# Substitutions in a minibinder against an actinomycete SAF domain

An aspartate on a loop of the target, a SAF domain-containing protein from Actinomycetes, gathers basic side chains from both the first and second helices of a 79-residue minibinder. From this acidic loop, the binder's first helix runs across nonpolar strand residues to the loops beyond.

Target sequence: MAAQDALGTDAGTTVAVVAARDVAPGAPVGDGDVTEVPLSDDHLPDQAILRAEDAIGKLPAGPLTRGEVLTEPRFAGMALAESLTGTADAHIVAVAPRDSGLTPMLRTGDVVDVLAPGPEAGSARPVANGARVVLADDDGVVLLALPPGAAATVASAGLDLPLTLVLSR

Starting binder: SRELRRRLRKARVEKLYLQVYIMQAISAKARGLEIPDELEGRPLPDAKAIEKYIKRLKKRLREVIRLKKRLKREIARLQ

In silico complex, binder last:
């Protein structure tokens, strides 16, 4: 083995994964959506995805543009949830809202409150405040980032009750 | 019917969770992290266990996608 790092690299490039076409937010990345390209090590983004198979099935939180180098924070996951909540212990929880009319308006980073049906007809009660939207998928299901206790409360409530999301900020 | 719509809602949510669990498992394997098996609730001790877990998640995901499609067709037929 050569002791010099320059001798140990393959021409100073690394294969990275790029979007082969535009991909909508919340749509799982398919085989035809990505391709591998060589990039200079100097231009390789941190957390770049290095193999096409590691991108397949991931959920982009925002639109991917053809030619874009794919990185882990572009996708739903712990890195994005921690960034959105500002905490290292963020949890993610999925909600299928009772009324999906708001869902197309939601963007990554939006702040929503989660409500459940209240004891009286037409009333509602808060389940969680200040949840951060990670993404909304093509089925109208919304992935939220929350602290662990609030995430557990939302998950539990959603098992039995239709939940409502209200855009807060 | 109300029961079919409830089952469809649960399948839609489960589909997204399975997709998230798969992404988390892939990331954990690449980073050498220990994670729990979200389906069975026990720790996964090594990368070999995580690979088997990913296979189980993908199998369940295909099952849930098929269930979701069936439920959508059943609801449409009643309208």

All structures and outcomes here are computed, not measured, and real binding may differ. Each design makes a substitution in the reference, meaning the best-ranked binder so far.

## The acidic loop

R12K is predicted to bind more tightly than the starting binder. In the first helix, R12 forms a salt bridge and a backbone hydrogen bond with target D139 and also touches target V141. Lysine keeps only a packing contact with D139. Elsewhere, binder K15 gains a salt bridge to D139, while binder L16 and Q19 reach target L135 and P28, respectively. The slimmer side chain may let its neighbours settle more favourably. R12K is carried forward.

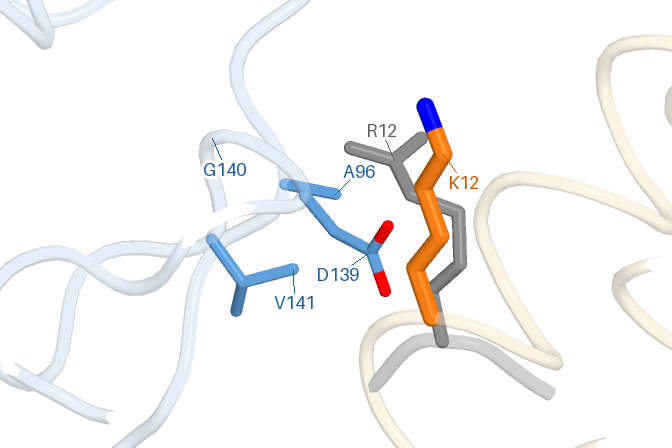
R12K near target A96, D139, G140 and V141, with the old side chain in gray, the new one in orange and target residues in blue. These views use one predicted model apiece and draw its polar contacts as dashes; a bond that most other predictions lack is treated as absent in the text.

## The loops beyond the strands

S27E leaves the ranking about where it is. Binder S27, farther along the first helix, has no consistent partner in this reference. Glutamate brings a negative charge close to target E72 and adds no favourable contact, yet shows no clear penalty. The reference keeps serine.

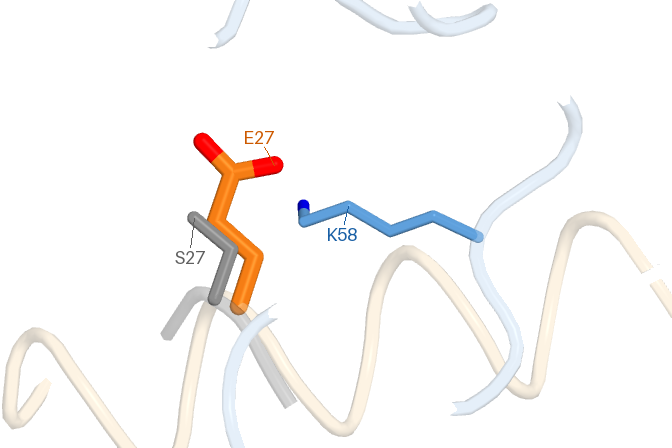
S27E shown with target K58.

With M23S, predicted affinity rises. Binder M23 lies against target K58, L59 and A76. Serine gives up A76 but stays against K58 and L59, and it hydrogen-bonds to the L59 backbone. Binder Q24 now meets target G77, and binder I26 meets target D54 and G57. Loops often leave backbone groups free to pair with a hydroxyl, and the short side chain plausibly lets the helix approach more closely. The reference becomes R12K/M23S.

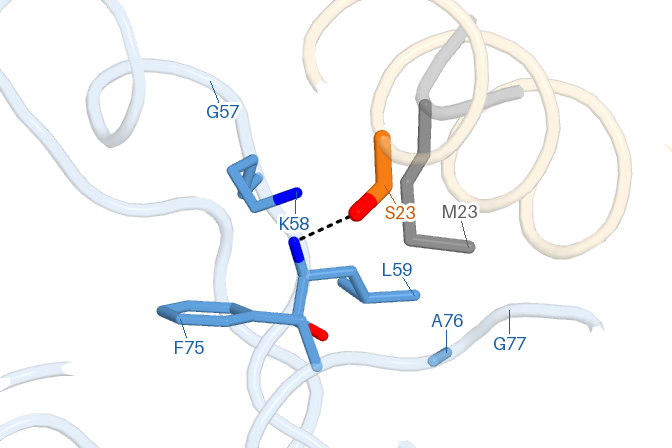
M23S among target G57, K58, L59, F75, A76 and G77.

## The strand surface

Y17E ranks far worse. Binder Y17 rests on target V93 and A94 and hydrogen-bonds to the A94 backbone. With glutamate, the prediction cannot place the binder reliably, so there are no new contacts to interpret. The likely cost is the exchange of a broad aromatic ring and its hydrogen-bonding hydroxyl for a charge that is hard to bury on a nonpolar strand. Tyrosine stays.

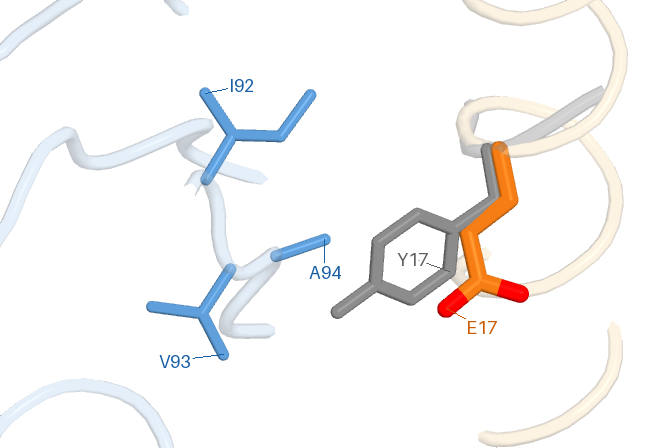
Y17E laid onto the reference pose, beside target I92, V93 and A94.

L16A comes out ahead in the prediction. Binder L16 touches target L135 and V141, whereas alanine reaches only V141. Binder K15 also loses its salt bridge to target D137, but binder V20, a helical turn away, gains target I92. A methyl group may fit this spot better, allowing the adjoining turn to sit down on the strands. The reference is now R12K/L16A/M23S.

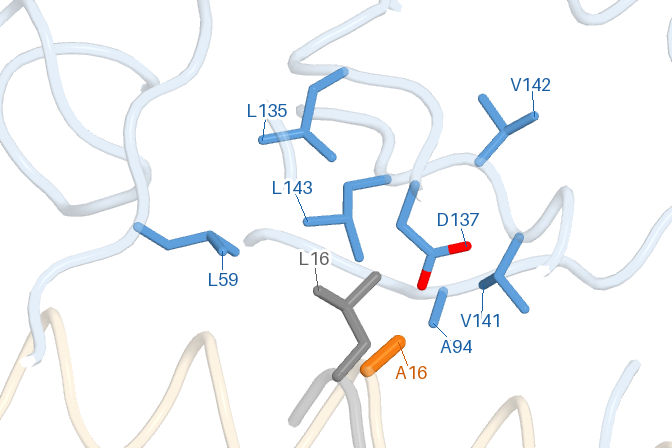
L16A with target L59, A94, L135, D137, V141 and L143.

## Lysines around the site

K10Y makes no appreciable difference to predicted binding. Binder K10, early in the first helix, forms a salt bridge with target D160. Tyrosine instead leans on target L159 and hydrogen-bonds to its backbone. The exchange may be an even one, or this position may contribute little either way. The reference retains K10.

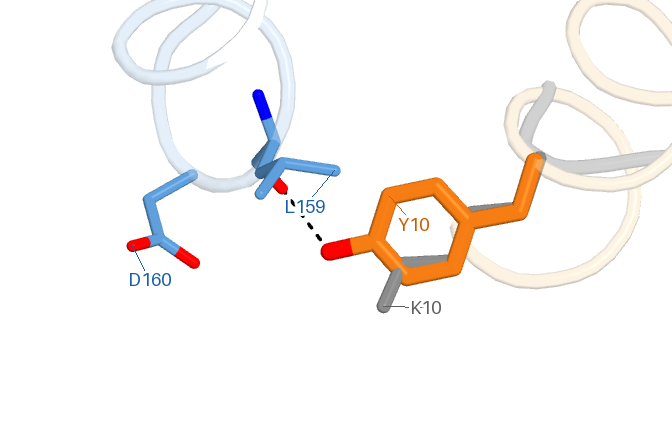
K10Y beside target L159 and D160.

K72S ranks level with the reference. Binder K72 reaches from the second helix to form a salt bridge with target D139, and serine makes no lasting contact. Binder K15 and K68 also pair with that aspartate, which may make K72 dispensable. The substitution is not kept.

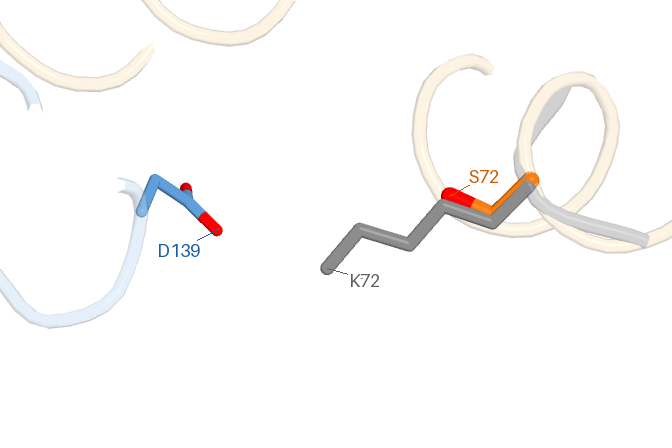
K72S and target D139.

## Side chains facing target V141 and L143

A16K is predicted to bind more weakly. Where binder A16 touches only target V141, lysine extends to D137 and L143 as well and forms a salt bridge with D137. Meanwhile, binder K10 and K15 lose their salt bridges to target D160 and D139, respectively, and binder K68 stops packing against D139. Both leucine and lysine make more contacts here than alanine and both rank below it, suggesting that bulk disturbs the fit of the surrounding helix. Alanine remains.

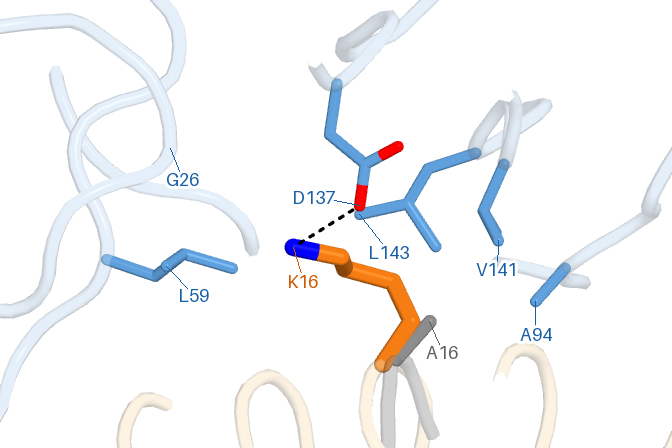
A16K among target L59, A94, D137, V141 and L143.

For V20F, predicted affinity holds roughly steady. Binder V20 sits on target I92 and L143. Phenylalanine preserves both contacts and spreads onto target A76, G77 and M78. Binder Q24 gains packing and a backbone hydrogen bond with M78, while the salt bridge from binder K10 to target D160 disappears. There appears to be room for a ring, though the added surface brings no net benefit. The reference keeps valine.

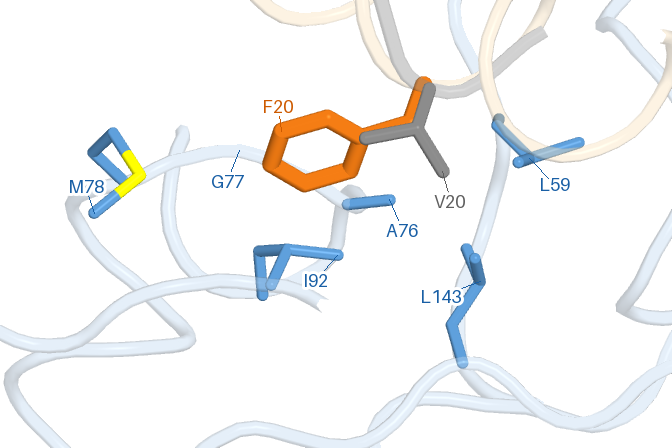
V20F with target A76, G77, M78, I92 and L143.

## The first helix along the acidic loop

K15I comes out about even. Binder K15 forms salt bridges with target D138 and D139, whereas isoleucine finds no stable partner. Charge pairs open to water often contribute little net binding energy, which could explain why these can go without a clear cost. K15 is retained.

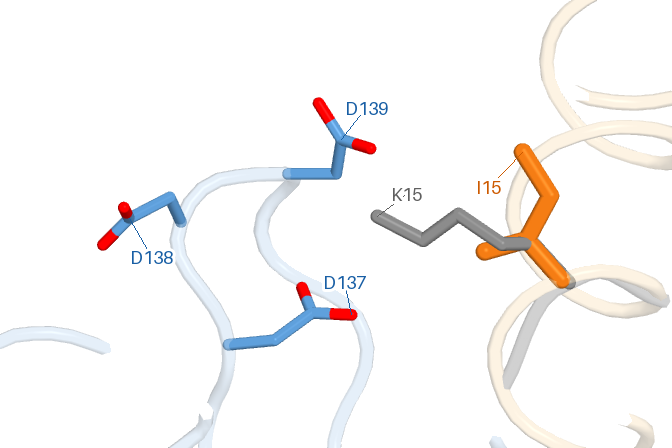
K15I beside target D137, D138 and D139.

The ranking is essentially unchanged by K12Y. Tyrosine lies against target D139 as lysine does, while binder K10 and K72 lose their salt bridges to target D160 and D139, respectively. Since a neutral ring does as well as lysine, and lysine outranks the salt-bridging arginine, position 12 does not seem to need a charge pair. Lysine stays in the reference.

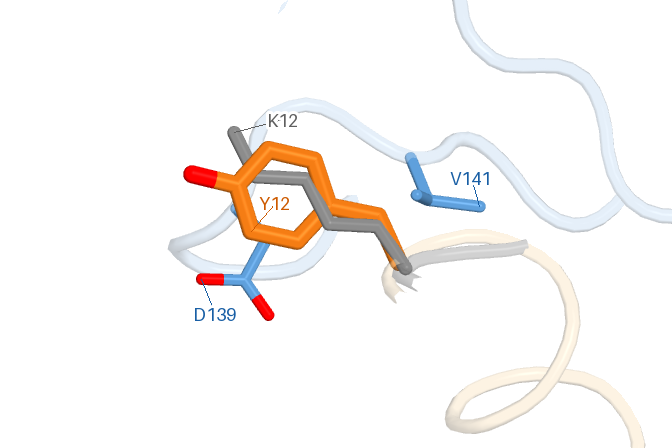
K12Y near target D139 and V141.

## From target I92 toward M78

Predicted affinity falls with V20I. Isoleucine keeps valine's contact with target I92, but picks up target A76 and loses L143. Size alone is an unlikely cause, because the larger phenylalanine is tolerated. Valine and phenylalanine both span I92 and L143, so a shape that reaches both strand residues may be what matters. Valine is kept.

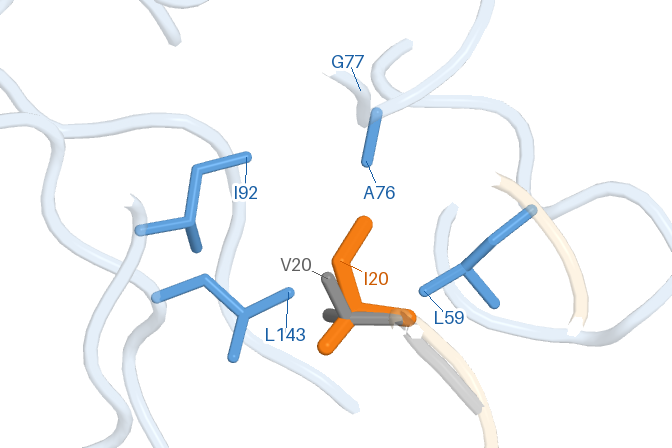
V20I among target L59, A76, G77, I92 and L143.

Q24H comes out behind in the prediction. Binder Q24 lies against target G77. Histidine contacts target M78 instead, and binder K10 loses its salt bridge to target D160. That bridge also disappears in designs that rank level, so it is a poor explanation by itself. More plausibly, flexible glutamine follows the backbone at the glycine better than a rigid ring does. Q24 remains.

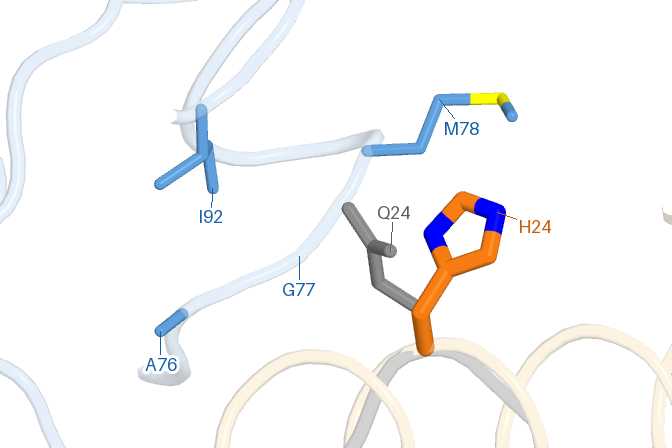
Q24H with target A76, G77, M78 and I92.

S27E, now made on R12K/L16A/M23S, ranks better. In this reference, binder S27 hydrogen-bonds to target E72. Glutamate lies against E72 and M78 and hydrogen-bonds to the backbone of target M78 and A79, while binder L33, in a loop, also gains M78. Those target residues begin a helix, where free backbone NH groups suit a carboxylate, and this may outweigh the nearby negative charge of E72.

The same substitution is neutral on R12K alone, where these hydrogen bonds do not form. L16A and M23S may bring position 27 within reach of the target helix, although their separate roles are untested. S27E joins the reference.

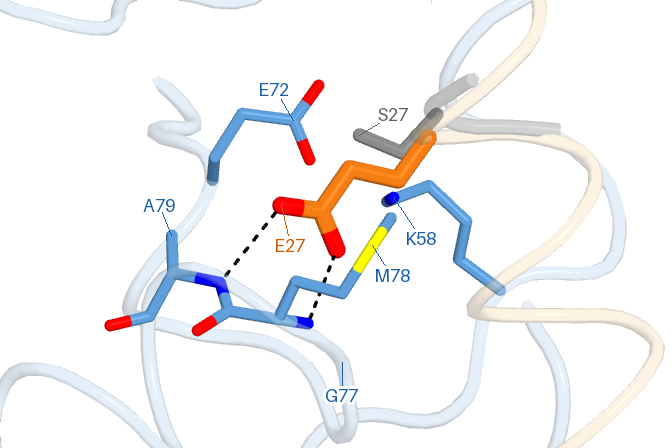
S27E among target K58, E72, G77, M78 and A79.

## The second helix at the acidic loop

K68S is predicted to bind about as tightly as the reference. Binder K68 rests against target D139 and forms a salt bridge with it, and serine does neither. As with K72S, the other lysines around the aspartate may cover the loss. The reference keeps K68.

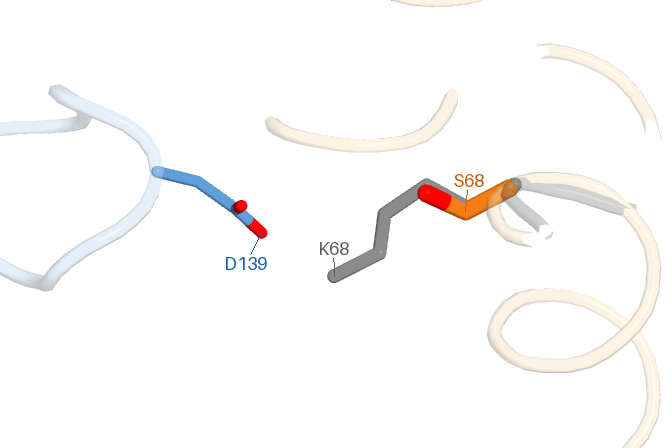
K68S and target D139.

## The interface as a whole

The best design overall is R12K/L16A/M23S/S27E. It ranks far better than the starting binder, and its interface is predicted with confidence.

Final binder: SRELRRRLRKAKVEKAYLQVYISQAIEAKARGLEIPDELEGRPLPDAKAIEKYIKRLKKRLREVIRLKKRLKREIARLQ

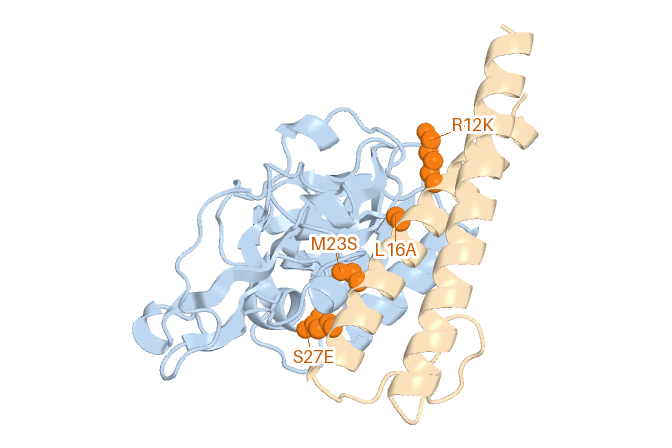
The final complex, with the target in pale blue, the binder in pale orange and side chains that differ from the start as orange spheres.

The predictions favor a binder whose first helix fits closely over the target's strands and meets its exposed backbone. On the strands, this means tyrosine at binder position 17 against target V93 and A94, a small residue at 16 over V141, and a nonpolar side chain at 20 that reaches both I92 and L143. Farther along, they favor a small hydrogen-bonding residue at 23 beside target L59 and glutamine at 24 against G77. With A16 and S23 in place, glutamate at 27 suits the backbone of target M78 and A79.

The charged contacts are more forgiving. Lysine or tyrosine serves at binder position 12, and the lysines at 10, 15, 68 and 72 each tolerate the replacement tried, though removing them together is untested. The predictions argue most strongly against glutamate at 17, and also against arginine at 12, long side chains at 16, isoleucine at 20, methionine at 23 and histidine at 24.